# Mutating an antibody Fv against a bacterial biotin attachment protein

The Fv covers a surface of the biotin attachment protein built largely from β-strands, where arginines and acidic side chains lie among small hydrophobic residues near the N-terminus. All complexes described here are modelled, and the binding outcomes are predictions from them rather than measurements.

Target sequence: MAVIEVRLPQLGMGMVDGQVTQWLKSPGESVAAGEPLVAVDNGKATVEVESPATGRLRRIVVPTGATAPVGDVLAEIESA

Starting Fv: VH: QVQLQESGAEVMKPGASVKISCKATGYNFTEYWMEWVKQRPGHGLEWIGEILALAGIIYYNEKFKGKATFTADTSSNTAYMQLSSLTSEDSAVYYCARLAPRDDYWGQGTTLTVSS VL: DIELTQSPATLSVTPGDSVSLSCRASQSVGSLLHWYQQKSHESPRLLIKYASRSMSGIPSRFSGSGSGTDFTLSINSVETEDFGMYFCQQTGEIPHTFGGGTKLEIK

Modelled complex:
């Protein structure tokens, strides 16, 4: 069983970090590729980061309220 | 403050079973994987497996299937590992551990001695 | 199973030296590689998470780098308190696995 990283993408020009505003899934819940996982505030708007894989949300690395740089791991997905 | 407190050292005879506890304080342990790790003198660390109590999900390393059984008691915030059919190969220090988004936490270790 | 090969097995240094410890994975783990220190008679301590992210309270002389299959833990200006075992662990695949360790001894 493989574990896939969910990283914070650059969601706007000049974006260097983002603050997690809400996790839309809990650890252990199923998720489809492309399904929204987490809402992030990039300083201009709230945008949703989508799951890169179909599987299960394994672990939240950056909790609600915390800030992560672009490219940092936000969560882990265990792929089916 | 997050802490993992394991049960005390055990001296057991071959063929017996033992249950090691890991009491979590300072957080809701059901939301995080609890990992179990074996360490024998002169050997590295061996991953036994893990439990996510929130979802009732358990993974065992194939090497430890049938040897180790994980359970959790959410009312006491405590995880358990039972080791069955003990042999001298089971003599080791056993750790519980939690990977956290910010910090990693380990129990103090439980020394198990299996002697005839 | 993903095998982790750590080298060297033993590293003898004088305090003040800078050193690098290697961990090589048998297949890619992305950045899902973590470094632990273990001193005699103590529980392991996570130093570096996700290849390069230092844990809170870890001295700045410790740093991690790498991705995929080749990973390095660097210790700048080793101190006498740094001696002990260093293990890498991969979490990119279940079962998780540890490397065999590198013993850092003070010359």
């Amino acid at each position: 069983m493989a574990v896939i990283e969910v990283r914070l993408p650059q969601l706007g020009m000049g974006m260097v970090d983002g603050q997690v505003t809400q996790w839309l899934k809990s650890p252990g819940e199923s998720v489809a590729a492309g399904e929204p996982l987490v809402a992030v505030d990039n300083g201009k708007a709230t945008v949703e980061v989508e799951s890169p894989a179909t599987g299960r949300l394994r672990r939240i690395v950056v909790p609600t309220g915390a800030t992560a740089p672009v490219g940092d791991v936000l969560a882990e997905i265990e792929s089916a | 403050q997050v802490q993992l407190q394991e049960s005390g050292a055990e001296v057991m005879k071959p063929g017996a079973s033992v249950k090691i506890s890991c009491k979590a304080t300072g957080y809701n342990f059901t939301e995080y994987w609890m990992e179990w790790v074996k360490q024998r003198p002169g050997h590295g660390l061996e991953w036994i497996g893990e439990i996510l109590a929130l979802a009732g999900i358990i993974y065992y390393n194939e090497k430890f299937k049938g040897k180790a059984t994980f359970t959790a008691d959410t009312s006491s915030n405590t995880a358990y590992m039972q080791l069955s059919s003990l042999t001298s190969e089971d003599s080791a220090v056993y750790y519980c551990a939690r990977l956290a988004p910010r910090d990693d936490y380990w129990g103090q270790g439980t020394t198990l001695t299996v002697s005839s | 199973d993903i095998e982790l090969t750590q080298s060297p097995a033993t590293l003898s240094v004088t305090p003040g030296d800078s050193v690098s410890l290697s961990c090589r994975a048998s297949q890619s783990v992305g950045s899902l590689l973590h470094w632990y220190q273990q001193k005699s008679h103590e529980s392991p301590r996570l130093l570096i998470k996700y290849a390069s992210r230092s844990m809170s309270g870890i001295p700045s002389r410790f740093s991690g780098s790498g991705s995929g299959t080749d990973f390095t833990l660097s210790i700048n200006s080793v101190e006498t308190e740094d001696f002990g075992m260093y293990f890498c662990q991969q979490t990119g695949e279940i079962p998780h696995t540890f490397g065999g360790g590198t013993k850092l001894e003070i010359k």

Numbering is sequential along each chain, not by an antibody scheme. Initially, heavy E35 and E50 form salt bridges with target R59 and R58 respectively, while light G92 and I94 pair backbone to backbone with target V3 and M1. Each design is made from, and compared with, the best so far, called the template.

1. The first design carries heavy L99K, and its predicted affinity worsens sharply. The CDR-H3 leucine rests against target R59, whereas the lysine variant cannot be placed reliably. Repulsion between lysine and arginine is a likely cause.

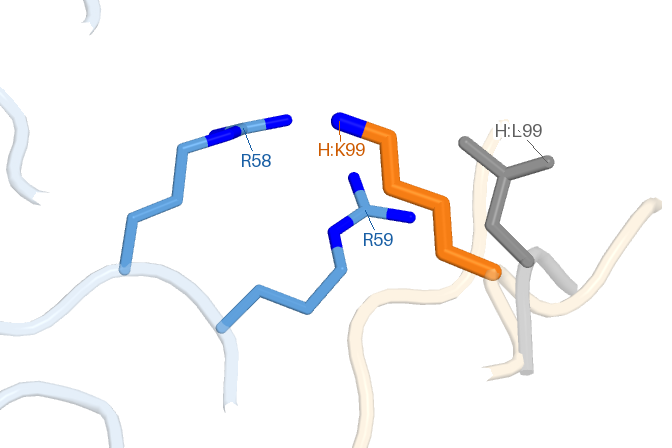
Heavy L99K overlaid on the template's pose, with the old side chain in gray, the new in orange, and target R58 and R59 in blue. In every panel, a dashed line is a polar contact in that particular model; the discussion ignores those that don't recur across predictions.

2. After light G30S, binding is predicted to improve. The CDR-L1 glycine only grazes target E5, but serine hydrogen-bonds to it, and heavy P101 gains contact with target I60. A small hydroxyl donor plausibly suits the carboxylate. This design becomes the template.

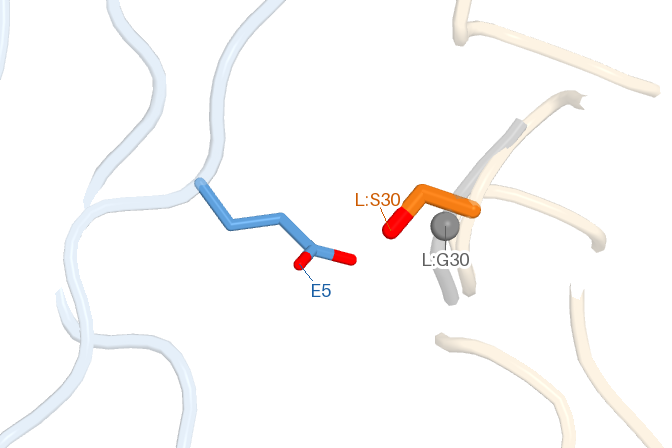
Light G30S beside target E5.

3. Consider heavy Y59W with light R53F: predicted affinity is greatly lowered. In the template, heavy Y59 hydrogen-bonds to target R56 and E78, and light R53 forms a salt bridge with target D72. No dependable complex emerges. Losing either the hydroxyl or the charge could be responsible.

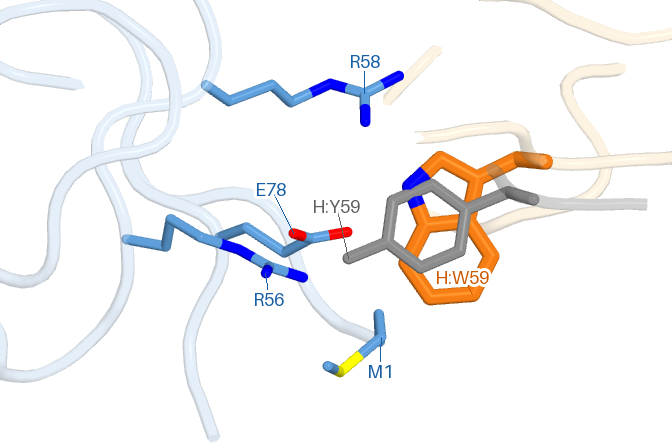
Heavy Y59W with target M1, R56, R58 and E78.

4. Computationally, the design carrying heavy P101I and light L32Y binds far less favorably than the template. The proline lies against target I60 and V61, and the leucine against target V3, E5 and E76. The variant's placement is uncertain, so crowding by the larger tyrosine and reshaping of CDR-H3 both remain conjectures.

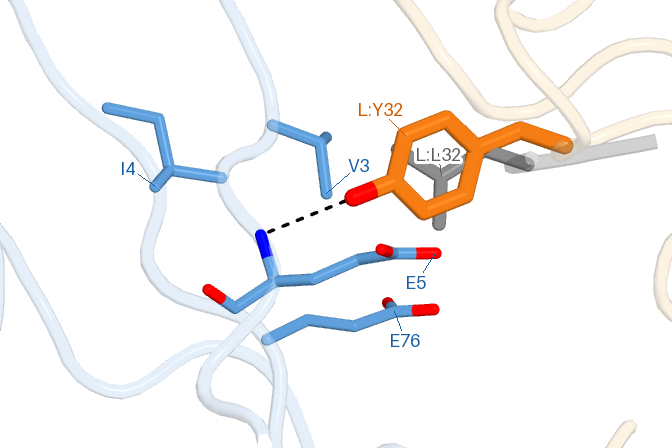
Light L32Y with target V3, I4, E5 and E76.

5. For light Y50W, the prediction is weaker binding. Tryptophan preserves this CDR-L2 position's packing with target V61 and V73 but loses both packing and a hydrogen bond with target E76. Among other shifts, light S30 loses its bond to target E5. The tyrosine hydroxyl appears more useful here than a larger ring.

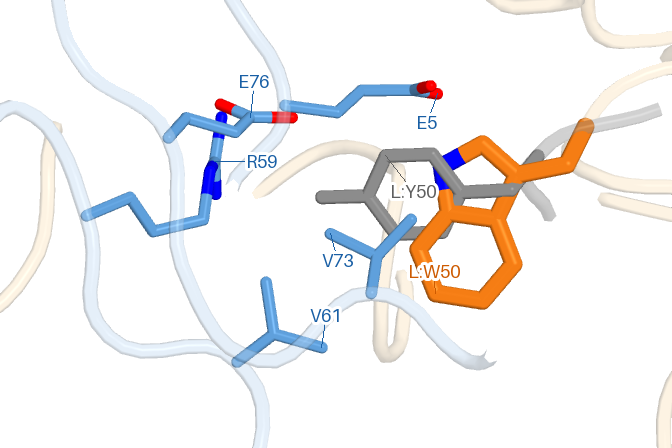
Light Y50W among target E5, R59, V61, V73 and E76.

6. With heavy P101M and light T91S, predicted affinity improves. Methionine only brushes target R59 and V61, where proline packed against target I60 and V61. Serine, like threonine, makes marginal contact with target V3 and E76, and also approaches target R59. These contacts do not explain the gain. Both mutations enter the template.

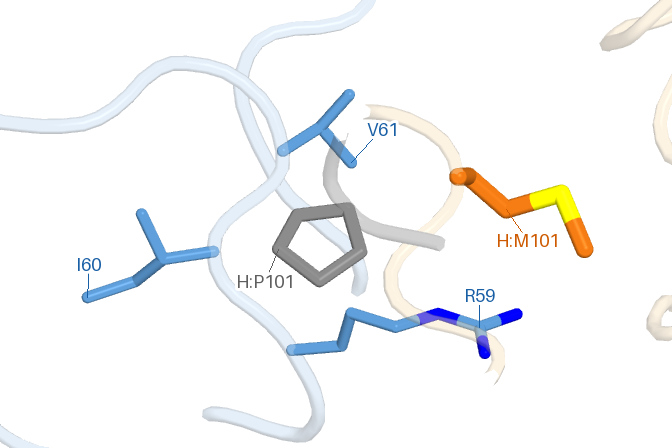
Heavy P101M with target R59, I60 and V61.

7. After heavy E50N and light R53L, modelled binding is much reduced. The replaced residues form salt bridges with target R58 and D72 respectively, and the variant has no trustworthy pose. Lost charge pairing is a reasonable explanation, though the two contributions cannot be separated.

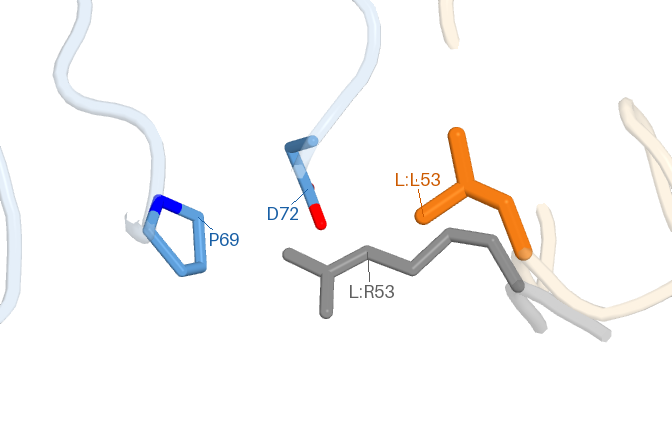
Light R53L overlaid on the template's pose, near target P69 and D72.

8. Consider light R53K with light E93Y: predicted affinity is raised. Lysine retains the salt bridge to target D72 and adds packing against it. In CDR-L3, glutamate scarcely reached target M1 and V3, whereas tyrosine rests on target A2. Heavy M101 also settles against target R59 and V61. Closer packing with the charge pair intact may account for the gain, and both mutations are carried forward.

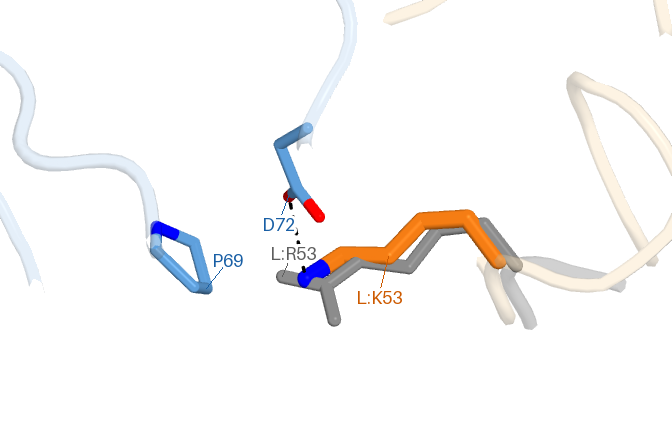
Light R53K near target P69 and D72.

9. Computationally, the design carrying heavy E31L and light Y93N binds less favorably than the template. Heavy position 31 hardly meets target P27 with either side chain. At light position 93, asparagine exchanges packing on target A2 for glancing contacts, making it the likelier, though unproven, cause.

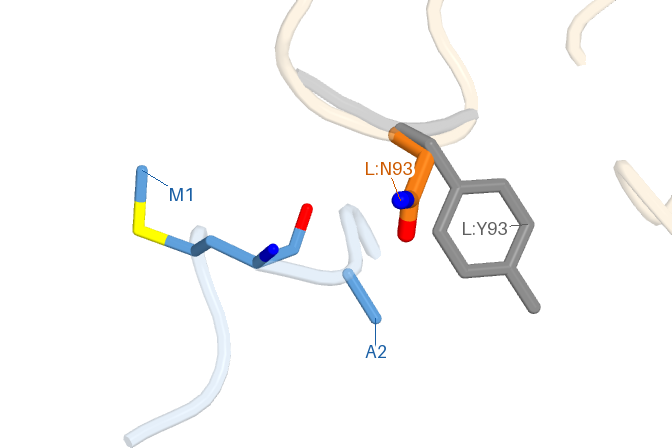
Light Y93N beside target M1 and A2.

10. For heavy A100Y with light S31I, the prediction is stronger binding. Tyrosine packs against target R59, which alanine only skimmed. Isoleucine replaces serine's hydrogen bonds to target E5 and R7 with packing on both. Heavy W33 and M101 gain contacts with target R59 and I60 respectively, while heavy L99 loses a backbone hydrogen bond to target R59 and heavy R102 leaves target P63. Covering the aliphatic portions of charged side chains may outweigh these losses. Both mutations join the template.

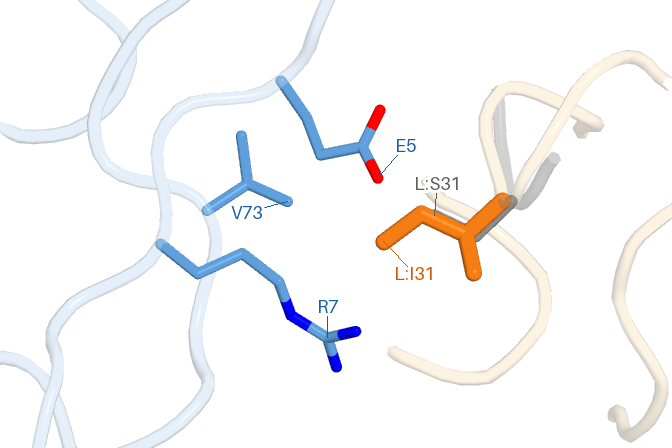
Light S31I with target E5, R7 and V73.

11. With light S30D and light S91R, predicted affinity worsens markedly. Aspartate puts a negative charge beside target E5, where serine made a hydrogen bond. Arginine replaces a barely engaged serine and brings positive charge close to target R58 and R59. Heavy M101 and light I31 also lose packing. Repulsion at either site could drive the decline.

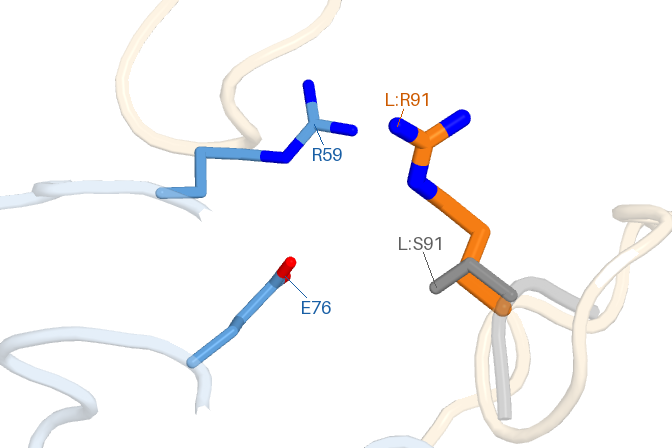
Light S91R with target R59 and E76.

12. After heavy I57D and light Y50W, computed binding is greatly reduced. Aspartate trades isoleucine's packing on target R56 for a salt bridge, while tryptophan again gives up target E76. The new charge pair does not rescue the design. Whether it adds harm is unclear, since light Y50W alone was tested on an earlier template.

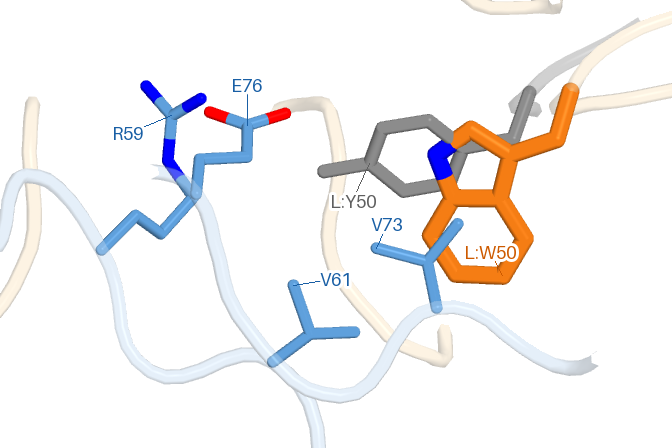
Light Y50W with target R59, V61, V73 and E76.

13. Consider heavy I57R with heavy Y100K: predicted affinity falls steeply. The template residues lie against target R56 and R59 respectively, and the variant cannot be positioned with confidence. Each mutation would set a cation beside an arginine, probably replacing packing with repulsion.

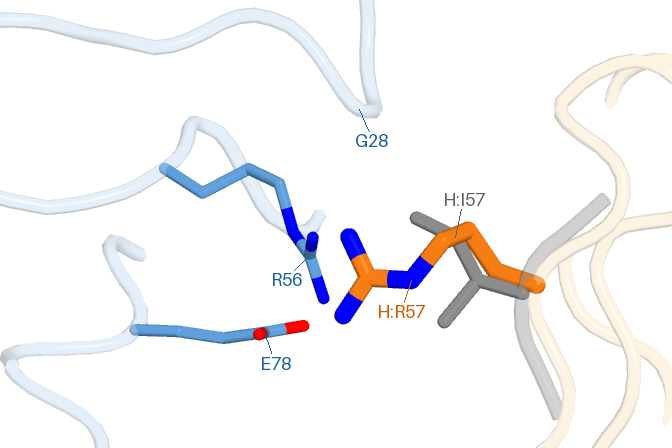
Heavy I57R overlaid on the template's pose, with target G28, R56 and E78.

14. Computationally, the design carrying heavy L52G and light S30D binds much less favorably than the template. Glycine removes the side chain that meets target P27, and aspartate replaces the hydrogen-bond donor to target E5 with a like charge. Either could be costly, but there is no reliable complex to inspect.

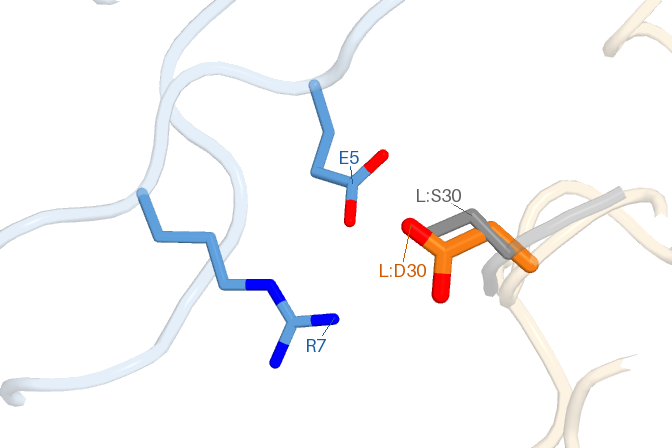
Light S30D near target E5 and R7.

15. For heavy Y59Q with light S91P, the prediction is far weaker binding. Glutamine loses tyrosine's hydrogen bonds to target R56 and E78 and its packing on target M1 and E78. Proline, like serine, makes little direct contact, but nearby light I94 loses its backbone bond to target M1, possibly because proline constrains CDR-L3.

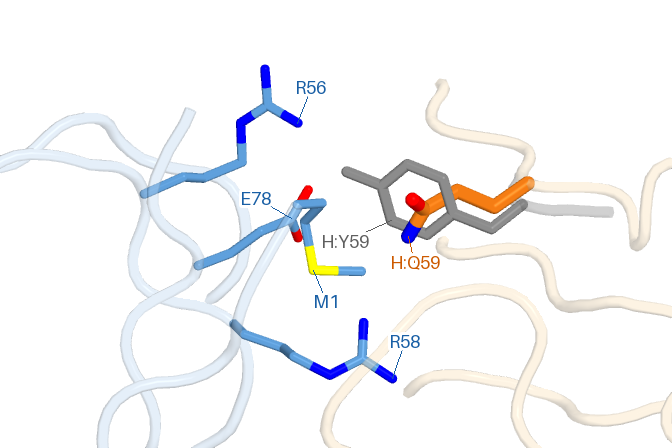
Heavy Y59Q with target M1, R56, R58 and E78.

The best overall is design 10, which is predicted to bind far better than the starting Fv and has a confidently modelled interface. It carries heavy A100Y and P101M with light G30S, S31I, R53K, T91S and E93Y.

Final Fv: VH: QVQLQESGAEVMKPGASVKISCKATGYNFTEYWMEWVKQRPGHGLEWIGEILALAGIIYYNEKFKGKATFTADTSSNTAYMQLSSLTSEDSAVYYCARLYMRDDYWGQGTTLTVSS VL: DIELTQSPATLSVTPGDSVSLSCRASQSVSILLHWYQQKSHESPRLLIKYASKSMSGIPSRFSGSGSGTDFTLSINSVETEDFGMYFCQQSGYIPHTFGGGTKLEIK

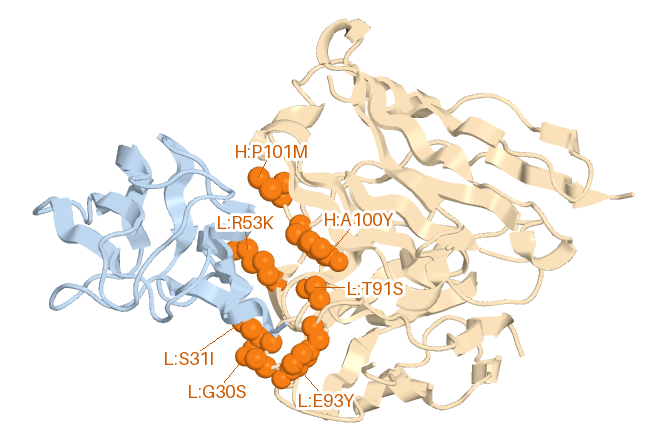
The final complex, with the target in pale blue, the binder in pale orange and side chains that differ from the start as orange spheres.

Around target R56, R58 and R59, the predictions favor acidic partners at heavy 35 and 50, surrounded by aromatic or aliphatic packing from heavy W33, I57, Y100 and M101. Heavy L52 covers target P27. Tyrosine appears preferred at heavy 59 and light 50, where it combines packing with hydrogen bonds to target E78 and E76 respectively.

Elsewhere on the light chain, the predictions favor a small hydrogen-bond donor at 30, hydrophobic packing at 31 and 32, a cation at 53, a small residue at 91 and an aromatic at 93, with the CDR-L3 backbone paired to the target's N-terminus. Most of these preferences rest on paired mutations or unchanged contacts, so individual contributions remain uncertain. The predictions disfavor cations beside the target's arginine cluster, an acid beside target E5, and removal of the existing salt bridges or tyrosine hydrogen bonds.